Substitutions in an antibody against 2-C-methyl-D-erythritol 2,4-cyclodiphosphate synthase

The target is bacterial 2-C-methyl-D-erythritol 2,4-cyclodiphosphate synthase.

Target sequence: MRVGLGYDIHRLVTGRKLVLGGVEIPFEKGLDGHSDADVLVHAVCDAVLGAAGMDDIGAHFPETDDRFRDIRSLLLLEEVRNMISGKGFAVINIDATVIAQAPRLGSYREAMEKNIAGALSITSSLVNVKFTTNEKLGPVGTGEGIAAMGIAMVESV

Starting antibody Fv, numbered sequentially along each chain: VH: EVQLLESGGGLVQPGGSLRLSCAASGFTFSEYHMAWVRQAPGKGLEWVSRISRYSNLTHYADSVKGRFTISRDNSKNTLYLQMNSLRAEDTAVYYCAGNIYFNVRVGGKLVEKLLEHWGQGTLVTVSS VL: DIQMTQSPSSLSASVGDRVTITCRASQSIYNQLAWYQQKPGKAPKLLIYKASSLQTGVPSRFSGSGSGTEFSLTISGLQPDDFATYYCQQRFVFSHTFGQGTKVEIK

In silico complex, binder last:
């Protein structure tokens, strides 16, 4: 069994949709990035890749590659699952935390878990998404960005 | 008991439109990724389009991009293909297919398995 | 798009023969390759997924091998039921392209 860790942070800006865990969330700001900037899915991608020893999402899906402009990050997670399957690994479970001062995210948890589980071909009971504020401290606590962490466990198959 | 039933095929003139449907039963449709695959008479299989089970993420073969639209309605267990600006080379049998990967333990070892289902196809003929 | 090239386009063989069909991808697809059997007038039937995993209900005389860009399907001890057309399909990237097919005929 192997464990990987992922972390990502994106700036909140006006004029962008807020997408977290594949769910579009009503809010006056969204996350900035080349893709849909889904910070939760990016952290999960990095965790899964890390568990398989395959670097990080940036190594495989560079922001300089126009093929990935405006891509849905859940598609990238599906491709990450395919890549680790090609290396002989399968995902066991995911544990993740979204760190955001606003908006409130709890009502979207089940949908996020279902989307991530679908991309990874695992049951949604094996995906746990948690939420916390940053206690109004620092860039996340002052509403300048949203961060996420993910842990993935994989097993040789 | 598992069934995928395509419908909506027929004869259409070049430049015309058709909408194909694929009715699913005997499995949990909303958990499956879905695809359309076609086969021109006497020719090989050609992948046309796929749609994920989540967030309606879609992909198209270059030969149909901009003309065809894949969609699904999980409440009706139905997959669709809207075909516009039809050409003679779109003449084919169109198959509906669905798949899901899942992990199971067999003898204590984690194994990734595939479930896949195919329909029997519907004929689309594009000619004057 | 990833292009899939099968070889040969056709072959003739006798019952009991060992036949091998190859499939080459234009770029690495890791193990994300499937093999299908199709008989005239019928939908394709999945035989092998992830390059070497045998689908439930498929006879053990079918086997798949390879990774990266080079793959093969082997039928050991060809049976009358095995005369059909065989296709490979890659499932790695956004498109899921097929090879052009290999027809296996009775000698």
């Amino acid at each position: 069994m192997r464990v990987g860790l992922g972390y990502d942070i994106h700036r909140l800006v006006t004029g962008r949709k807020l997408v977290l865990g594949g769910v579009e969330i009503p809010f006056e700001k969204g996350l900035d990035g080349h893709s849909d900037a889904d910070v939760l899915v990016h952290a999960v991608c990095d965790a899964v890749l890390g568990a398989a020893g395959m670097d990080d999402i940036g190594a495989h899906f560079p922001e300089t590659d126009d093929r990935f402009r405006d891509i849905r990050s859940l598609l990238l997670l599906e491709e990450v699952r395919n890549m680790i399957s090609g290396k002989g690994f399968a995902v066991i479970n995911i544990d993740a935390t979204v760190i955001a001062q606003a908006p409130r995210l709890g009502s979207y948890r089940e949908a996020m878990e279902k989307n991530i589980a679908g991309a990874l071909s695992i049951t949604s009971s094996l995906v746990n998404v948690k939420f916390t504020t940053n206690e109004k401290l620092g860039p996340v606590g002052t509403g300048e960005g949203i961060a996420a962490m993910g842990i993935a466990m994989v097993e040789s198959v | 008991e598992v069934q995928l039933l395509e419908s909506g095929g027929g004869l259409v003139q070049p430049g015309g439109s058709l909408r194909l449907s694929c009715a699913a039963s005997g499995f949990t449709f909303s958990e499956y990724h879905m695809a359309w695959v076609r086969q021109a008479p006497g020719k090989g299989l050609e992948w046309v389009s796929r749609i994920s089970r989540y967030s309606n993420l879609t992909h198209y073969a270059d030969s149909v991009k901009g003309r065809f639209t894949i969609s699904r309605d999980n409440s009706k267990n139905t997959l669709y293909l809207q075909m516009n600006s039809l050409r003679a080379e779109d003449t084919a049998v169109y198959y509906c297919a669905g798949n899901i990967y899942f992990n199971v333990r067999v003898g204590g070892k984690l194994v990734e398995k595939l479930l896949e289902h195919w329909g029997q196809g519907t004929l689309v003929t594009v000619s004057s | 798009d990833i292009q899939m090239t099968q070889s040969p386009s056709s072959l003739s063989a006798s019952v009991g023969d060992r036949v091998t069909i190859t499939c080459r991808a234009s770029q690495s697809i890791y193990n994300q390759l499937a093999w299908y059997q199709q008989k005239p007038g019928k939908a394709p039937k999945l035989l092998i997924y992830k390059a070497s995993s045998l689908q439930t209900g498929v006879p053990s005389r079918f086997s798949g091998s390879g990774s990266g860009t080079e793959f093969s399907l082997t039928i050991s001890g060809l049976q009358p039921d095995d005369f059909a057309t065989y296709y490979c399909q890659q499932r790695f990237v956004f498109s899921h392209t097929f090879g052009q097919g290999t027809k296996v005929e009775i000698k």

Every structure and binding outcome here is a prediction from a modelled interface, not a measurement.

1. Heavy-chain N103, in CDR-H3, hydrogen-bonds to the backbone of target V91. Up, down or flat: how does N103M affect binding relative to the starting design? Prediction: Up, by a lot. Methionine trades that bond for contact with target I92, a greasy pairing that may help in this setting. This variant becomes the reference, the design to beat.

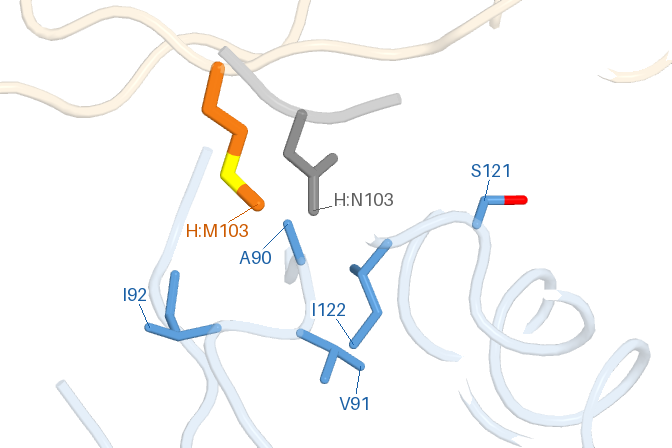
Heavy-chain N103M near target V91 and I92, with the old side chain gray, the new orange and target residues blue. Here and below, any dashes link polar atoms that lie close in one sampled model; only those that persist from model to model count as bonds in the text.

2. Heavy-chain S52, in CDR-H2, makes no lasting target contact. Does S52A impair binding? Prediction: Yes, severely. Alanine makes none either, but the antibody shifts and M103 leaves target I92. The effect is presumably indirect, and the reference stays.

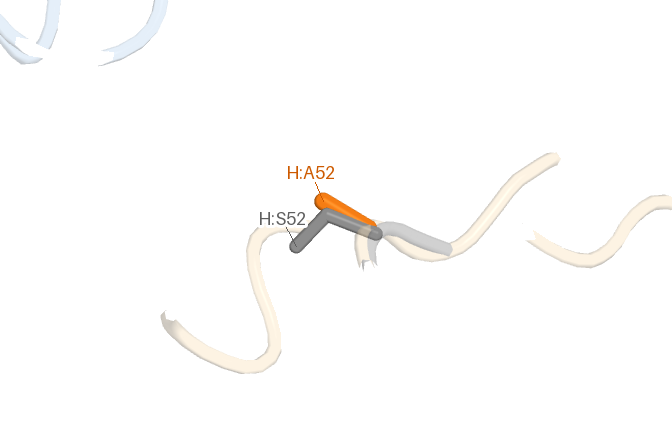
Heavy-chain S52A, with the old binder overlaid on the new pose.

3. Heavy-chain N56, in CDR-H2, rests against target N115 and hydrogen-bonds through its backbone to target R72. Would ordering N56T give us a better binder? Prediction: No, an equivalent one. Threonine keeps both contacts, so neither seems to need asparagine's amide. We keep N56.

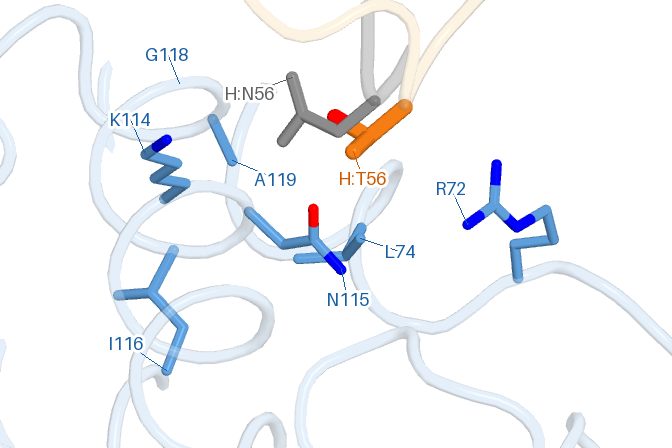
Heavy-chain N56T near target R72 and N115.

4. Light-chain Y30, in CDR-L1, lies against target M83. Does Y30L send binding up, down or leave it flat? Prediction: Sharply down. Leucine still reaches M83, but light-chain F92 loses it, and light-chain N31 loses its bond to the backbone of target S85. Tyrosine may steady its neighbours, and it stays.

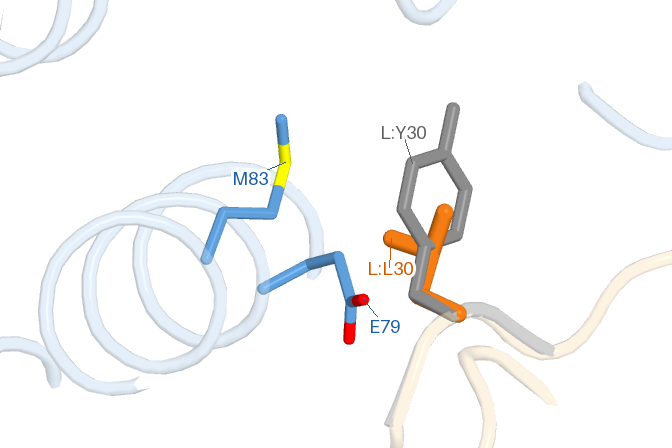
Light-chain Y30L near target E79 and M83.

5. Neither heavy-chain S55, in CDR-H2, nor light-chain S95, in CDR-L3, holds the target steadily. Does S55A+S95P impair binding? Prediction: No, binding is left intact. A55 grazes target L74 and N115, while P95 makes no lasting contact. Heavy-chain R53 and Y54 gain hydrogen bonds as N56 loses its contacts, perhaps an even trade. The reference is unchanged.

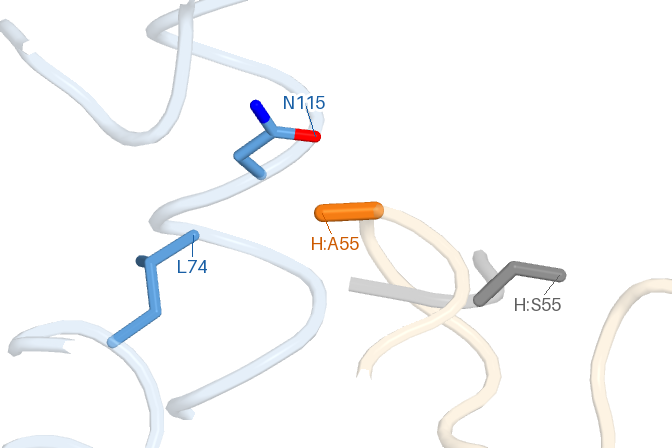
Heavy-chain S55A near target L74 and N115.

6. Heavy-chain N56 touches target R72 and N115, and heavy-chain Y101, in CDR-H3, leans on target R81. Would N56I+Y101F give us a better binder? Prediction: No, a much worse one. Isoleucine keeps the backbone bond and meets R72 and target L74 in place of N115, while phenylalanine only brushes R81 and target S121. Both remove polar groups, but we cannot assign the loss to either, and we adopt neither.

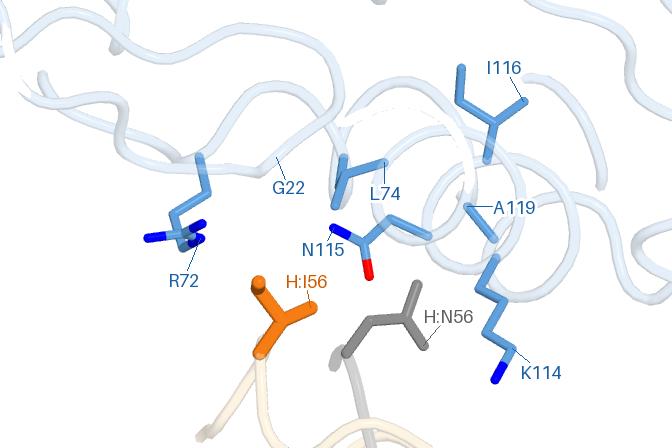
Heavy-chain N56I near target R72, L74 and N115.

7. Heavy-chain L57, in CDR-H2, nestles against target L74, L75, E78 and A119; heavy-chain E112, in CDR-H3, forms a salt bridge with target R81. Up, down or flat for L57K+E112Y? Prediction: Far down. The antibody shifts, lysine turns to target D70 and R72, and tyrosine spreads across R81 and its neighbours. Heavy-chain R50 also loses its salt bridge to target E78. Giving up two charge pairs and a hydrophobic contact probably outweighs the gains, so the reference stays.

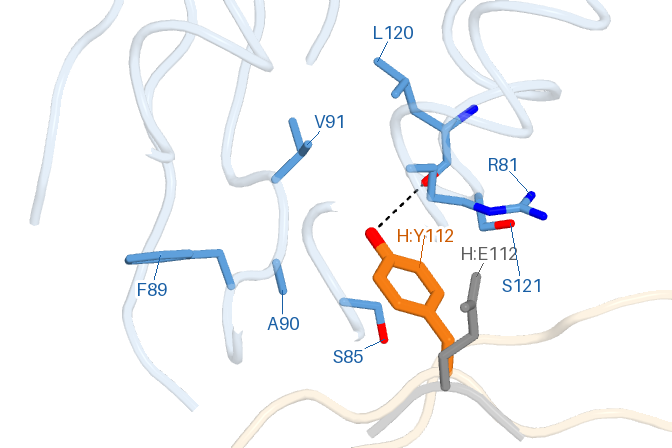
Heavy-chain E112Y near target R81, S85 and S121.

8. Consider heavy-chain L57 alone, with its largely hydrophobic surroundings on the target. Does L57A impair binding? Prediction: Yes, badly. Alanine reaches only target R72 and L75, and the antibody settles differently. A methyl group is probably too small to fill the space, so we keep leucine.

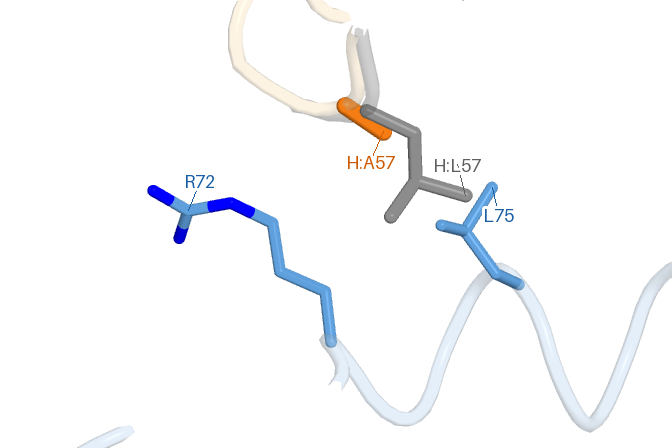
Heavy-chain L57A near target R72 and L75.

9. Heavy-chain N56 bonds to positively charged target R72, and neighbouring L57 covers target L74 and L75. Would N56D+L57A give us a better binder? Prediction: No, a far worse one. Aspartate does form a salt bridge with R72, but the pose moves and heavy-chain R50 parts from target E78. The new charge pair apparently cannot make up for the missing leucine. The reference stands.

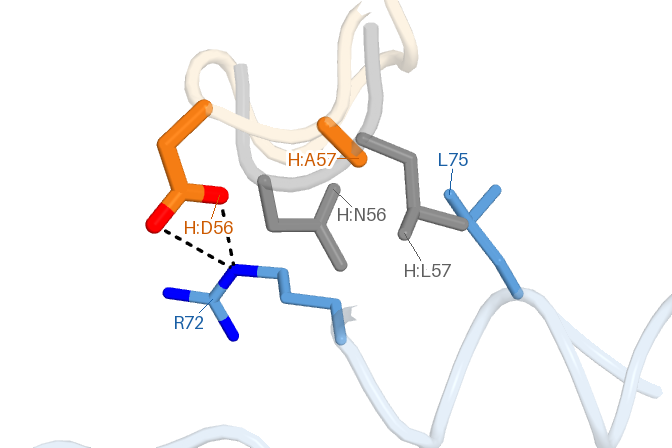
Heavy-chain N56D+L57A near target R72 and L75.

10. Heavy-chain H33, in CDR-H1, hydrogen-bonds to target S121, and heavy-chain L110, in CDR-H3, touches target E155 and V157. Light-chain Y30 and V93 meet target M83 and E79, respectively. Up, down or flat for heavy-chain H33Q+L110H with light-chain Y30L+V93N? Prediction: Steeply down. No reliable binding arrangement emerges, so there are no contacts to interpret. Y30L is costly alone, but the others' shares are unknown. None is kept.

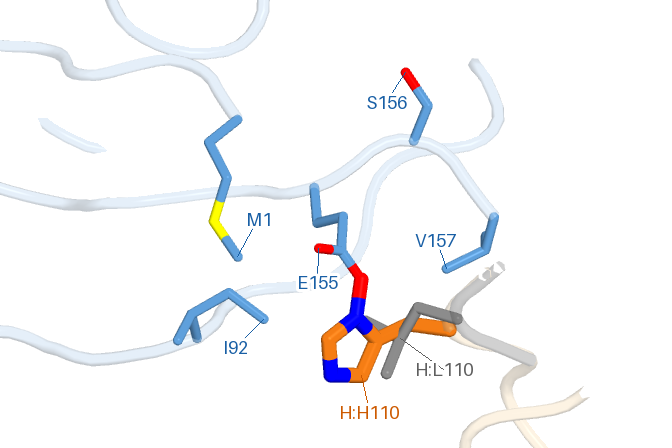
Heavy-chain L110H near target E155 and V157.

11. Heavy-chain L57 covers target L74 and L75, and E112 pairs with target R81. In CDR-L1, light-chain Y30 meets target M83, while Q32 touches target N82 and hydrogen-bonds to target S85. Does heavy-chain L57W+E112W with light-chain Y30T+Q32L impair binding? Prediction: Yes, greatly. The antibody cannot be placed with confidence. Two bulky tryptophans and the loss of polar partners are plausible causes, and we retain the reference.

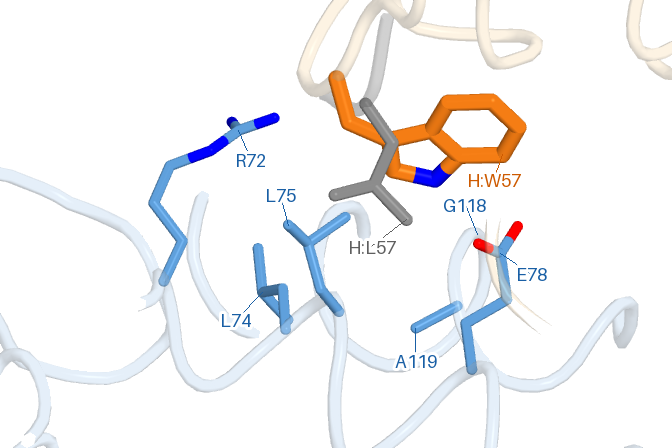
Heavy-chain L57W near target L74, L75 and E78, overlaid on the earlier pose.

12. In CDR-H2, heavy-chain Y54 touches target K114 and G118, N56 bonds to target R72, and L57 covers target L74 and L75. Heavy-chain R105, in CDR-H3, forms a salt bridge with target E155. Would Y54F+N56R+L57F+R105H give us a better binder? Prediction: No, a much worse one. The docking is again uncertain. Arginine might repel target R72, and histidine is a poor stand-in for a full positive charge, but neither idea is tested separately. All four are dropped.

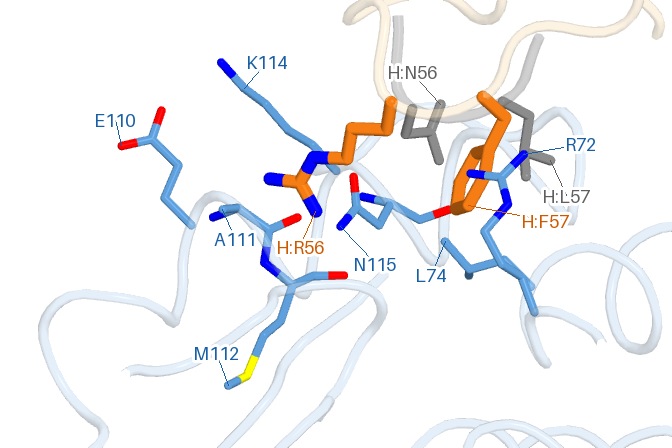
Heavy-chain N56R+L57F near target R72, L74 and N115, overlaid on the earlier pose.

13. Heavy-chain S55 and K113 lack steady target contacts, and M103 touches target I92. Light-chain F94, in CDR-L3, rests on target I71 and L75. Up, down or flat for heavy-chain S55A+M103N+K113V with light-chain F94L? Prediction: Up. L94 meets target L75 and E78, A55 skims target L74 and N115, the restored N103 skims target A90, V91 and I122, and V113 stays clear. Heavy-chain E112 gains a hydrogen bond to target S85. No single substitution can claim the gain, but methionine at 103 is evidently dispensable in this combination. This is the new reference.

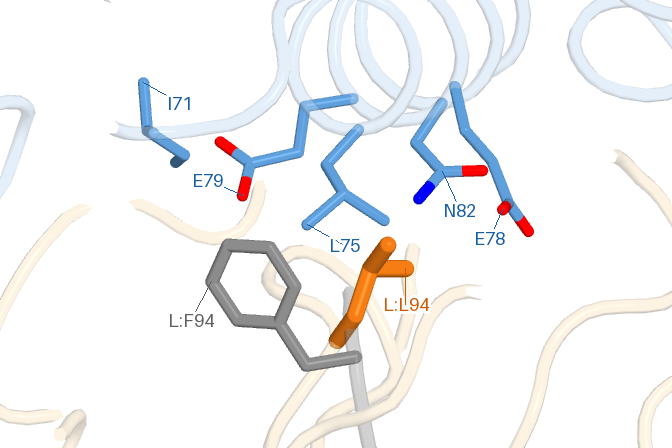
Light-chain F94L near target I71, L75 and E78.

14. Heavy-chain S52 and light-chain S95 still have no lasting target contact. Does S52A+S95P impair binding of this reference? Prediction: No, it improves binding. Neither new residue holds the target, but heavy-chain Y54 gains a hydrogen bond to the backbone of target L74, and the A55 backbone gains one to target N115. The pair may subtly reshape the loops. Since S52A alone is harmful in variant 2, its effect seems to depend on the surrounding sequence. Both carry forward into the reference.

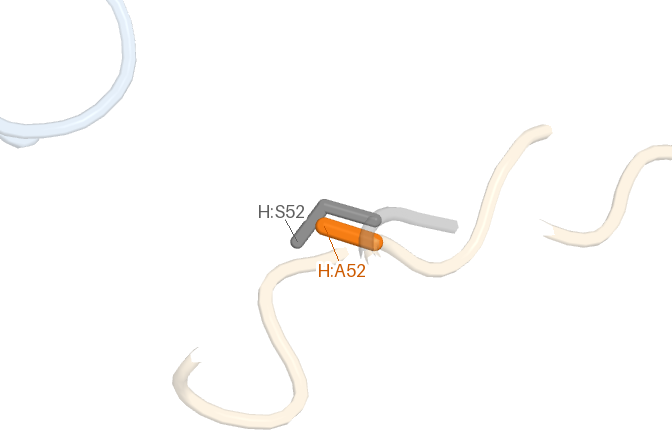
Heavy-chain S52A, with no target residue close enough to draw.

15. Heavy-chain A55 now bonds through its backbone to target N115. Would A55S give us a better binder? Prediction: No, an equivalent one. Serine hydrogen-bonds instead to target R72 and the backbone of target G22, apparently a fair exchange. We keep alanine.

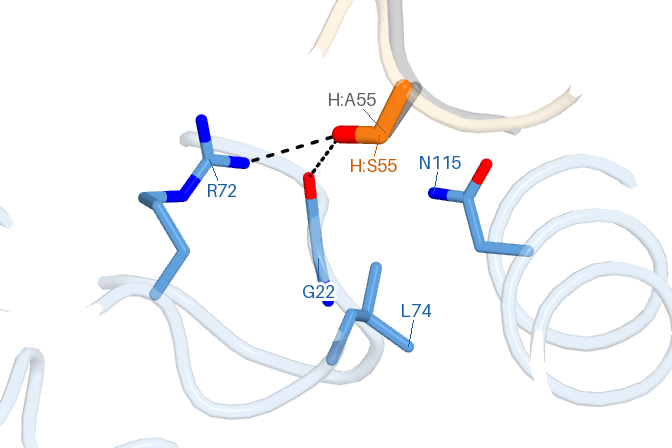
Heavy-chain A55S near target G22, R72 and N115.

16. Heavy-chain Y101 still leans on target R81. Up, down or flat for Y101T? Prediction: Flat. Threonine touches target S121 instead, suggesting that the aromatic ring is not essential here. The reference stays.

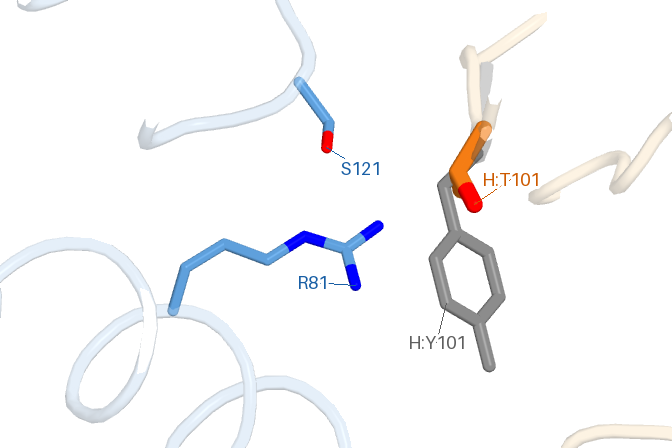
Heavy-chain Y101T near target R81 and S121.

The best design overall is variant 14, carrying heavy-chain S52A+S55A+K113V and light-chain F94L+S95P. Its modelled interface is confident, and it is predicted to bind far better than the start.

Final sequence: VH: EVQLLESGGGLVQPGGSLRLSCAASGFTFSEYHMAWVRQAPGKGLEWVSRIARYANLTHYADSVKGRFTISRDNSKNTLYLQMNSLRAEDTAVYYCAGNIYFNVRVGGKLVEVLLEHWGQGTLVTVSS VL: DIQMTQSPSSLSASVGDRVTITCRASQSIYNQLAWYQQKPGKAPKLLIYKASSLQTGVPSRFSGSGSGTEFSLTISGLQPDDFATYYCQQRFVLPHTFGQGTKVEIK

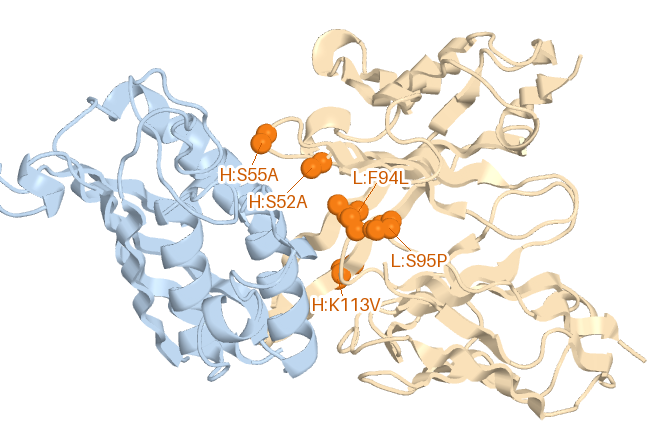
The final complex, with the target pale blue, the binder pale orange and side chains that differ from the start as orange spheres.

What does this target want? The predictions favor complementary charges: heavy-chain R50, E112 and R105 opposite target E78, R81 and E155, although none is tested alone. They favor a medium-sized hydrophobic side chain at heavy-chain 57, beside target L75, and tyrosine at light-chain 30, against target M83. In the final model, heavy-chain Y54 supplies both a ring and hydrogen bonds around target L74 and E78, light-chain F92 covers target N82 and M83, and heavy-chain L110 meets target V157.

Heavy-chain 55 accepts alanine or serine, and 56 and 101 each tolerate threonine in the background tested. The predictions argue against shrinking heavy-chain L57, swapping light-chain Y30 for leucine, or replacing several established contacts with very different chemistry at once. Positions that do not touch the target also matter, and substitutions there are best judged in the sequence that will carry them.